# Designing a nanobody for a surface of mixed charge

A surface that mixes acidic, basic and greasy side chains poses a chemical problem. A binder has to cover the nonpolar patches while finding partners for the charges it takes out of water. Our example is a glycerol dehydratase reactivase beta/small subunit family protein from an unclassified Haladaptatus, and the binder is a 117-residue nanobody. Every structure here, and every gain, loss or tie, is a computational estimate rather than a measurement.

Target sequence: MSNTVPSLRPQILVYHHGGRCDVLDFVEYGIEEEGVPWQVERIPRDELLMVANMAAEDSRLGIGIAIGDGNPSRIVLQHERMPEEQPIFDLSSPTTTQARLLGANSARLAKRTPLKRIRE

Starting nanobody: EVQLVESGGGLVQPGGSLRLSCVGSGRTFSSGRAGWYRQAPGQEPEFLARIYKNKFLIYADSVKGRFTISRDLAKSTVYLQMDYLKPEDTAVYYCNAKESRSSEEAWGQGTQVTVSS

Backbone model:
């Protein structure tokens, strides 16, 4: 019987550069409110477009988020089918409201439901 | 289709070492990522290590410092060097590869590693 191939959990992957921060917390709140599983890992790399692409390709849902806590802070939401240079959202200096909406939209991409508008 | 074949498993005493190999077809490991997972009976699969085409490496905390992932693109092979093995490392070890922007990933059929006195 060769049907023993591991069954990995389908999860949104959130890769963040630094320690925990408000942006990360609110991204998580947004995902949780939409009811899709996620996992957070620390990836200390500044190339956030590359990191978001890595997260999306690592995710069994095909959805990745990269969070940079530099100055300015930044969030990138990516899907595995998009070119690395064309993320779904790329927010500079996001508010906590914008971070929460981006988190919700990551889950909505997984559920194939309409995305929420993110206002500046 | 990408096909992966693991080898190098076996029975080893605690404190010993093994090197696992994962041979892929063609240019399997040149355009995406490859990694190692393990699964003990009745347990969820555990991520161990991953290498990306840009040479960036990620290790699980449980194996950091004891396991080393590497690759040889000329041989289409990814390796897992496992040192200071413990009985809790007993599992079936699987390699995995995925091309960039592909929805398909490849898995080997696994190689058994048993760490026992």
């Amino acid at each position: 019987m060769s049907n023993t191939v591991p069954s990995l959990r389908p999860q949104i992957l959130v890769y963040h550069h630094g320690g925990r921060c408000d942006v990360l917390d609110f991204v998580e709140y947004g995902i949780e409110e939409e009811g899709v599983p996620w996992q957070v890992e620390r990836i200390p790399r500044d190339e956030l477009l590359m990191v978001a692409n890595m997260a999306a390709e690592d995710s069994r849902l095909g959805i990745g988020i990269a969070i940079g806590d530099g100055n300015p802070s930044r969030i990138v939401l990516q899907h595995e089918r998009m070119p690395e240079e064309q993320p779904i959202f790329d927010l500079s200096s996001p508010t906590t409201t914008q971070a929460r909406l981006l988190g919700a939209n990551s889950a909505r991409l997984a559920k194939r439901t309409p995305l929420k508008r993110i206002r500046e | 289709e990408v096909q992966l074949v693991e080898s190098g498993g076996g029975l080893v005493q605690p404190g010993g070492s093994l090197r696992l190999s994962c041979v892929g077809s063609g240019r399997t490991f040149s355009s995406g990522r490859a990694g190692w997972y393990r699964q003990a009976p009745g347990q969820e699969p555990e991520f161990l290590a991953r290498i990306y085409k840009n040479k960036f490496l990620i290790y699980a905390d449980s194996v950091k410092g004891r396991f080393t992932i590497s690759r040889d693109l000329a041989k289409s092979t990814v390796y897992l060097q496992m040192d200071y093995l413990k009985p809790e490392d007993t599992a079936v070890y699987y390699c995995n590869a995925k091309e960039s922007r592909s929805s398909e990933e490849a898995w080997g059929q696994g190689t058994q590693v048993t760490v026992s006195s």

Residues are numbered sequentially along each chain, without an antibody numbering scheme. At the start, the binder's CDR loops face a target helix bearing M54, E57 and D58, and reach a loop at E80. Binder framework residues Y37, P45, Y94 and W107 cover the target's N-terminal stretch from T4 to L8. Each trial makes one substitution in the parent sequence, meaning the best design so far.

## Trial 1: F56Y

Binder F56, in CDR2, rests against target R45 and M54. Swapping in tyrosine is predicted to make the nanobody a stronger binder, and F56Y enters the parent sequence.

Y56 touches the same residues, so the contacts do not explain the gain. Its hydroxyl may simply suit a partly polar setting.

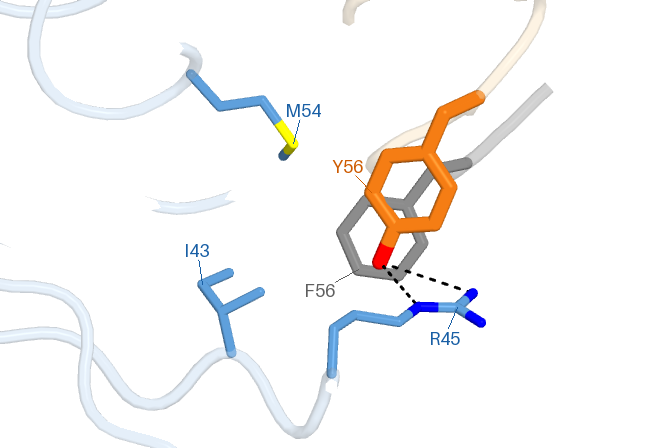
F56Y beside target I43, R45 and M54, with the old side chain gray, the new one orange and target residues blue. In every panel, a dashed line is a polar contact in that particular model; the text goes by what most predictions agree on, which may be fewer bonds.

## Trial 2: E99D

Binder E99, in CDR3, only grazes target E57. The thing to know about shortening it to aspartate is that it greatly weakens the predicted interaction. The parent sequence stands.

The variant cannot be placed reliably on the target. So faint an original contact explains little, though E99 may help shape its own loop.

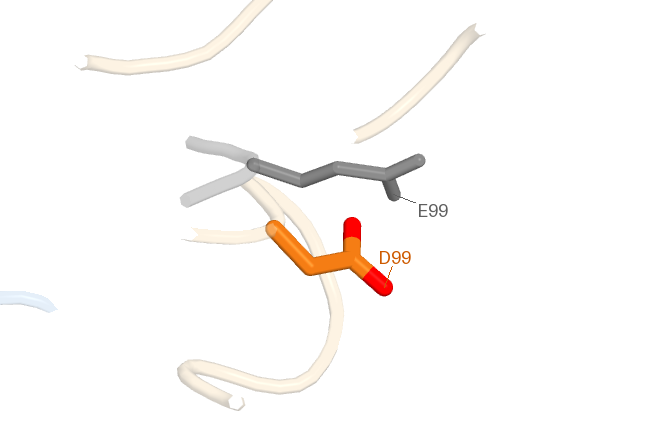
E99D, with no target residue near enough to be drawn.

## Trial 3: S102V

Binder S102, also in CDR3, brushes target E80. S102V yields a binder expected to grip far less firmly than the parent sequence, and it is set aside.

No trustworthy complex emerges. One possibility is that this part of the loop needs a small residue, and branched valine does not fit.

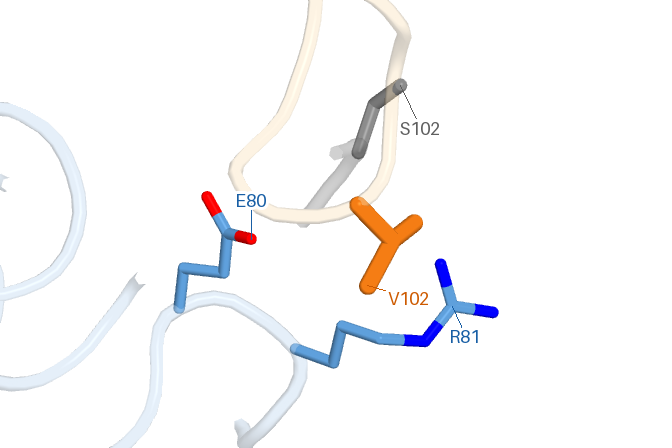
S102V laid onto the parent's pose, near target E80 and R81.

## Trial 4: R101D

Binder R101, in CDR3, lies against target R81 and P83, and its backbone hydrogen-bonds to target E57. The predicted consequence of R101D for complex formation is a large loss, so arginine stays.

Again the binding geometry is uncertain. Aspartate probably lacks the reach to cover the target loop, and it brings negative charge toward target E57 and E80.

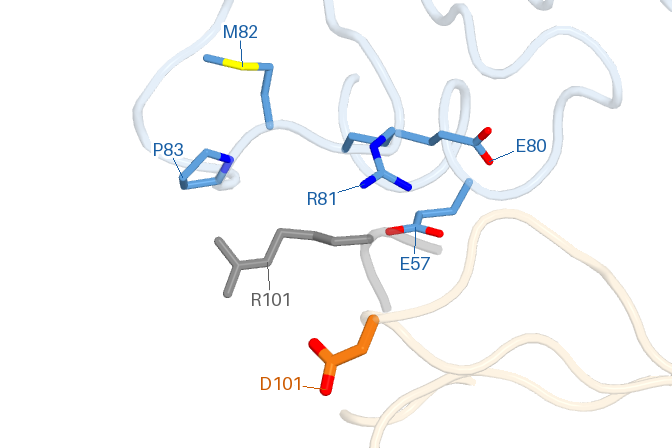
R101D laid onto the parent's pose, among target E57, E80, R81, M82 and P83.

## Trial 5: R33N

Binder R33, in CDR1, forms a salt bridge with target D58 and a hydrogen bond to the backbone of target E57. Putting asparagine here is predicted to strengthen binding, and R33N joins the parent sequence.

N33 hydrogen-bonds to target E57. Binder K53 gains a salt bridge to that glutamate, while binder R101 loses its backbone bond to it. Target D58 already has a partner in binder R50, so a compact neutral residue may fit better than another arginine.

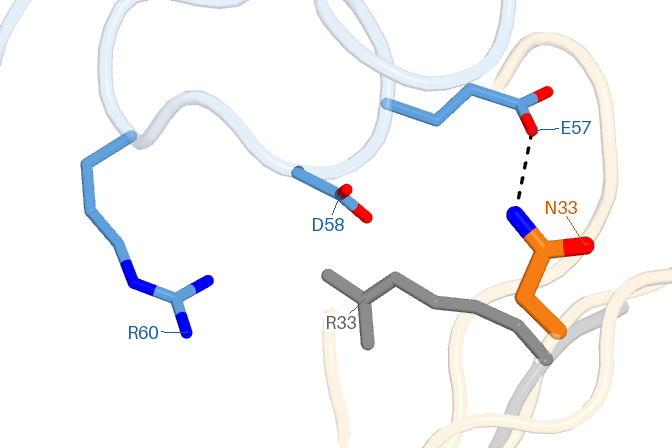
R33N with target E57, D58 and R60.

## Trial 6: R101W

Binder R101 now lies along target R81, M82 and P83. Replacing it with tryptophan sharply weakens the modelled interaction, and the parent sequence is unchanged.

The variant finds no dependable placement. Since both a small acid and a large ring fare badly, the position seems to need something particular to arginine, perhaps its flexible stem and charged tip.

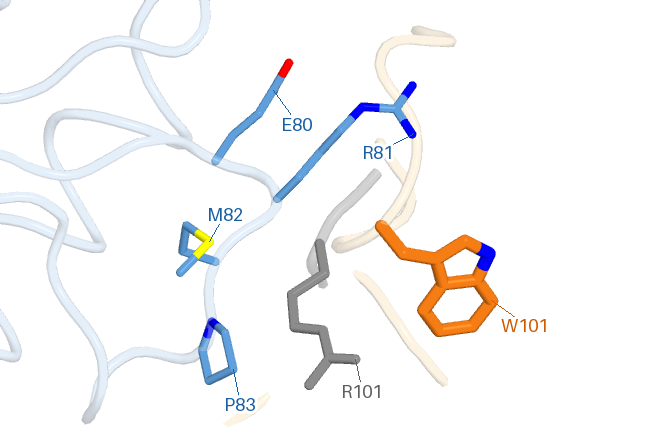
R101W against target E80, R81, M82 and P83.

## Trial 7: S102R

Binder S102 still makes only glancing contact with target E80. S102R yields a binder predicted to hold on less firmly than the parent sequence, so serine remains.

R102 leans on target R81 and hydrogen-bonds to its backbone, but this puts like charges together. Binder R101 leaves target R81 and bonds to the backbone of target E80. Target E57 loses its salt bridge to binder K53 and its backbone bond to binder K98. Repulsion and disruption of the neighbors probably outweigh the new contacts.

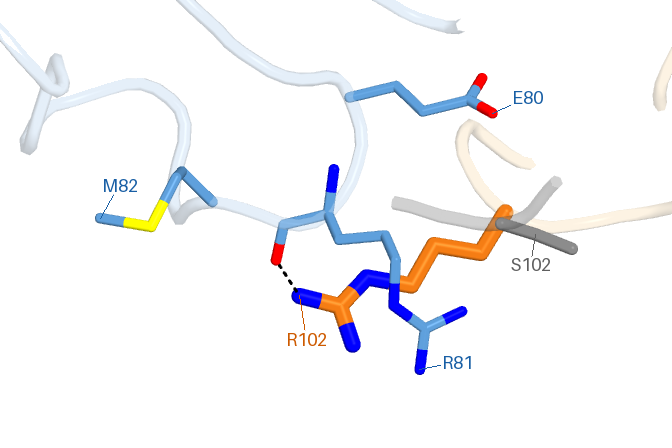
S102R near target E80, R81 and M82.

## Trial 8: Y52R

Binder Y52, in CDR2, covers target M54 and D58 and hydrogen-bonds to D58. For complex formation, Y52R is a computed loss, and it is not kept.

R52 still touches target M54 but gives up D58 for a salt bridge with target E57. Binder K53 loses its own bridge to E57, and binder K98 ends up near the like charge of target R60. The new ion pair appears merely to replace an existing one, at the cost of tyrosine's hydrogen bond.

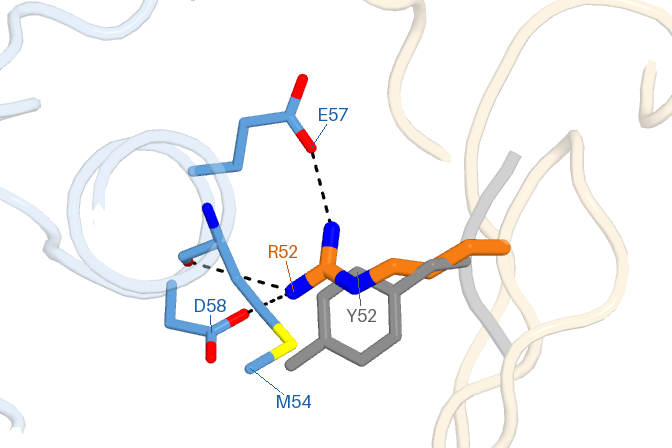
Y52R with target M54, E57 and D58.

## Trial 9: Y52L

This substitution also removes the binder's Y52 ring from target M54 and D58, along with its hydrogen bond. Swapping in leucine is expected to leave a much weaker binder, so tyrosine stays.

No convincing arrangement of the complex is found. Leucine could suit a methionine, but it offers an aspartate nothing, which suggests that the bond to target D58 matters.

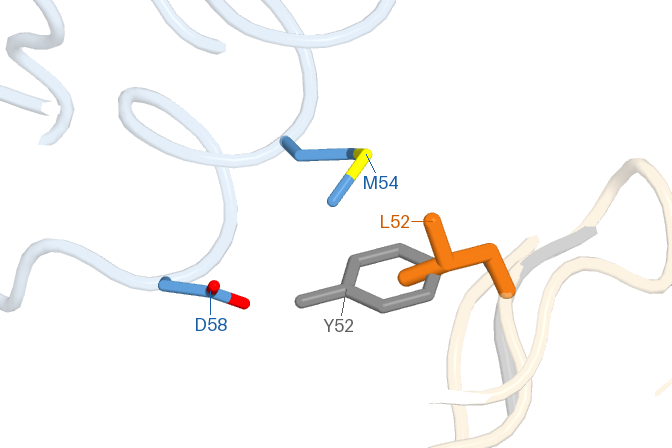
Y52L laid onto the parent's pose, beside target M54 and D58.

## Trial 10: Y56G

Binder Y56 currently sits against target R45, M50 and M54. The thing to know about Y56G is that it severely weakens the predicted interaction. It is dropped.

Glycine hardly reaches those residues, and the interface shifts. Binder N54, I58 and K98 make new contacts with target E84, Y15 and E57, respectively. Meanwhile, binder P45 leaves target L8, and binder K53 loses its bridge to target E57. The likely cost is leaving the methionine patch uncovered, perhaps with a floppier loop as well.

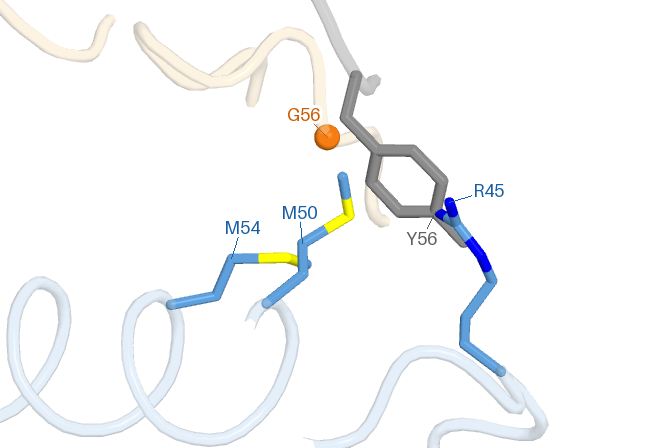
Y56G facing target R45, M50 and M54.

## Trial 11: I58R

Binder I58, in the CDR2 region, touches target M54 in the current model. I58R yields a binder predicted to grip far more firmly, and it becomes the parent sequence.

R58 forms salt bridges with target E41 and D58, hydrogen-bonds to target Y15 and lies against target I43. Arginine seems to suit the spot because its stem supplies nonpolar contact while its tip reaches polar groups that isoleucine cannot satisfy.

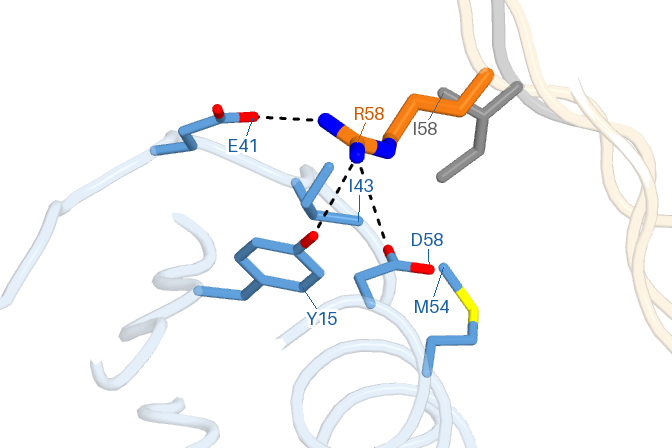
I58R among target Y15, E41, I43, M54 and D58.

## Trial 12: Y52W

In the new parent sequence, binder Y52 still covers target M54 and D58 and bonds to D58. The modelled effect of Y52W on complex formation is a large loss, and the substitution is discarded.

W52 covers the same residues, but its hydrogen bond goes to target E57. Binder Y56 also picks up target M50. None of the replacements at position 52 shows the bond to target D58, so tyrosine's value probably lies in where it holds its hydroxyl.

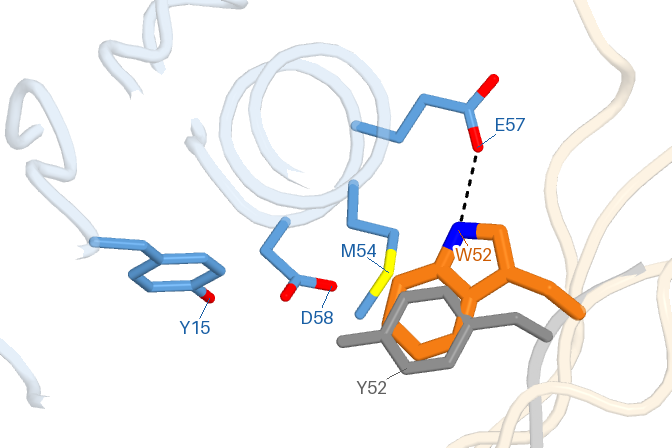
Y52W with target Y15, M54, E57 and D58.

## Trial 13: Y56L

Binder Y56 now contacts target R45 and M54. Swapping in leucine is predicted to leave about as good a binder. With no clear gain, the parent sequence keeps tyrosine.

L56 retains target R45 and trades M54 for M50, while binder Y94 no longer rests on target T4. Set beside the glycine result, this suggests that position 56 needs nonpolar bulk but does not require a ring.

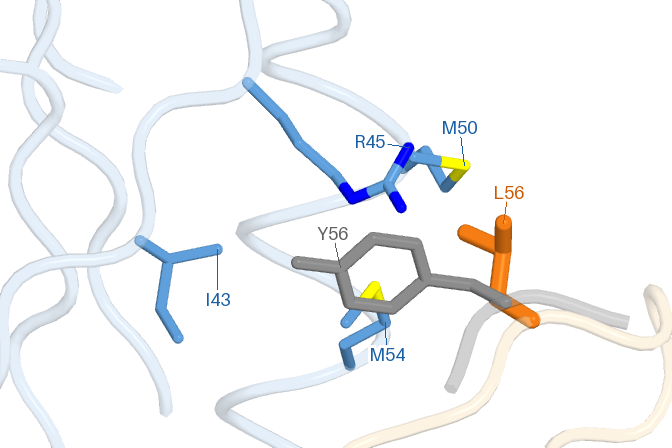
Y56L near target I43, R45, M50 and M54.

## Trial 14: R101L

Binder R101 now hydrogen-bonds to the backbone of target R81 and lies against R81 and P83. Changing it to leucine greatly weakens the computed interaction, so arginine is retained.

L101 only skims target E57 and the loop from E80 to P83. Together with aspartate and tryptophan, it suggests that this position needs length, flexibility and a polar tip in one side chain.

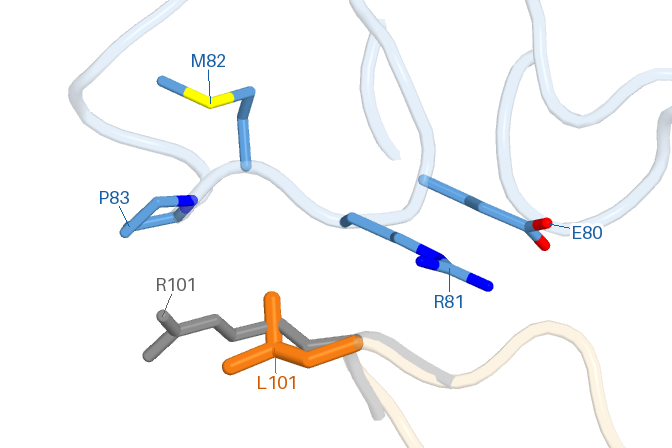
R101L beside target E80, R81, M82 and P83.

## Trial 15: R58F

Binder R58 bridges target E41 and D58, bonds to target Y15 and touches target I43. R58F yields a binder expected to hold the target far less firmly than the parent sequence, and it goes no further.

F58 nestles against target I43, R45, M50 and M54 but makes none of arginine's polar bonds. Binder Y52 moves from target D58 to target M50 and N53, binder Y56 leaves target R45, and binder R50 gains target M54. The ring seems both to forfeit the charge pairing and to displace its neighbors.

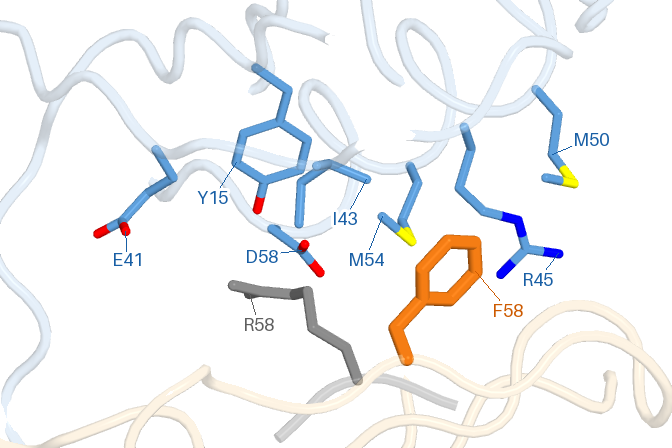
R58F among target Y15, E41, I43, R45, M50, M54 and D58.

## Trial 16: N33R

Binder N33 hydrogen-bonds to target E57, and N33R restores the starting residue. The predicted consequence for complex formation is a large loss, so asparagine stays.

R33 recovers its bridge to target D58 and its bond to the backbone of target E57. However, binder R58 slips off target I43, and binder Y56 trades target R45 for M50. With binder R50 and R58 already paired to target D58, another arginine probably crowds the site.

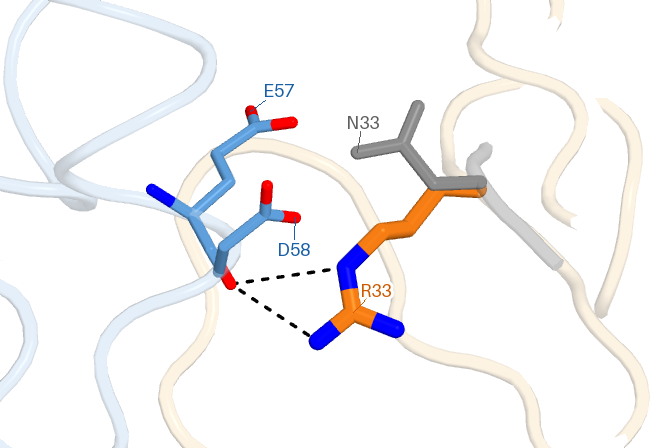
N33R with target E57 and D58.

## Trial 17: R58L

This substitution again removes binder R58, the partner of target Y15, E41, I43 and D58. Swapping in leucine is predicted to give a weaker binder, and the parent sequence stands.

L58 keeps only the contact with target I43. Nothing else changes notably, which supports the inference that arginine's polar bonds provide its advantage. It may also explain why leucine costs less than the more disruptive phenylalanine.

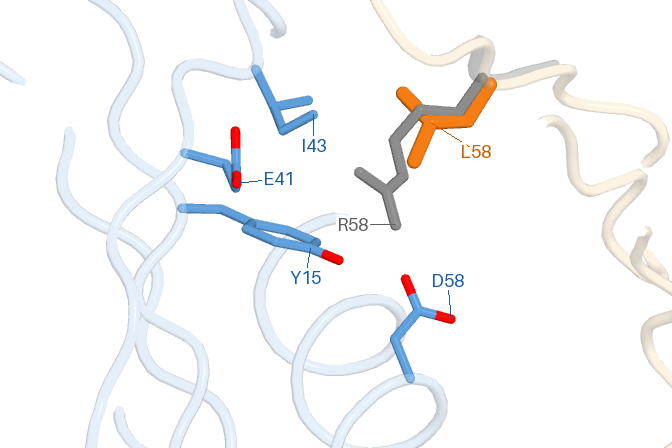
R58L near target Y15, E41, I43 and D58.

## Trial 18: S103I

Binder S103, in CDR3, hydrogen-bonds to target R81. The thing to know about S103I is that it weakens the modelled interaction, so it is not adopted.

I103 presses against target E80 and R81 without that bond, and binder Y94 no longer rests on target T4. A greasy side chain is probably a poor exchange for a hydroxyl beside charged residues.

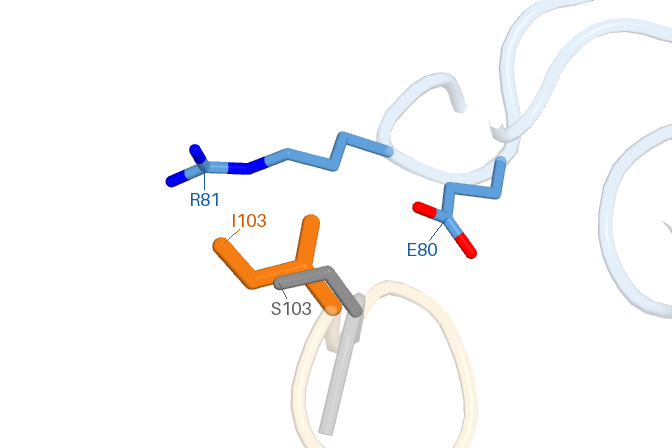
S103I beside target E80 and R81.

## What this target asks of a binder

The best design is the one from trial 11, carrying F56Y, R33N and I58R. It is predicted to bind far better than the starting nanobody, and its interface is modelled with confidence.

Final sequence: EVQLVESGGGLVQPGGSLRLSCVGSGRTFSSGNAGWYRQAPGQEPEFLARIYKNKYLRYADSVKGRFTISRDLAKSTVYLQMDYLKPEDTAVYYCNAKESRSSEEAWGQGTQVTVSS

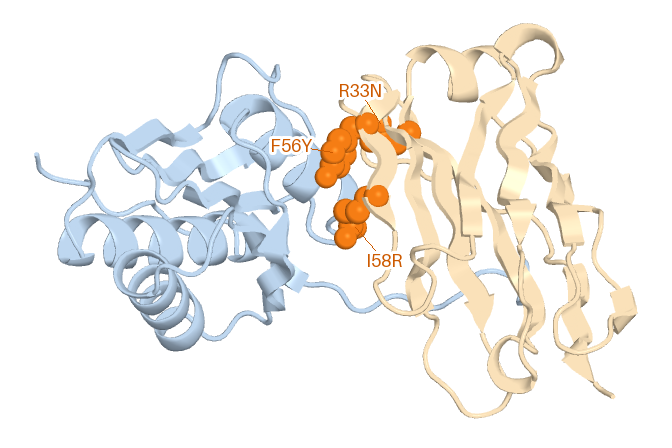
The whole final complex, with the target pale blue, the binder pale orange and the side chains that differ from the start as orange spheres.

The predictions favor well-placed partners for the target's acidic residues. Binder position 58 does best with arginine, which reaches target E41, D58 and Y15. Position 52 prefers tyrosine, which covers target M54 and bonds to D58. Position 33 does better with a compact asparagine facing target E57 than with arginine. Position 56 needs bulk over the target's methionine patch, where tyrosine and leucine both serve.

In CDR3, the models favor arginine at 101 along target R81 and P83, serines at 102 and 103, and glutamate at 99. The rest of the interface is untested by substitution. It includes salt bridges from binder R50, K53, K98 and E105 to target D58, E57, E80 and R60, respectively, and the framework's cover of the target's N-terminal stretch.

The predictions argue against trading polar bonds for nonpolar contact, stripping the side chain from position 56, or enlarging the CDR3 serines. They also discourage adding positive charge beside target R81, or where it only competes for an acid that already has a partner.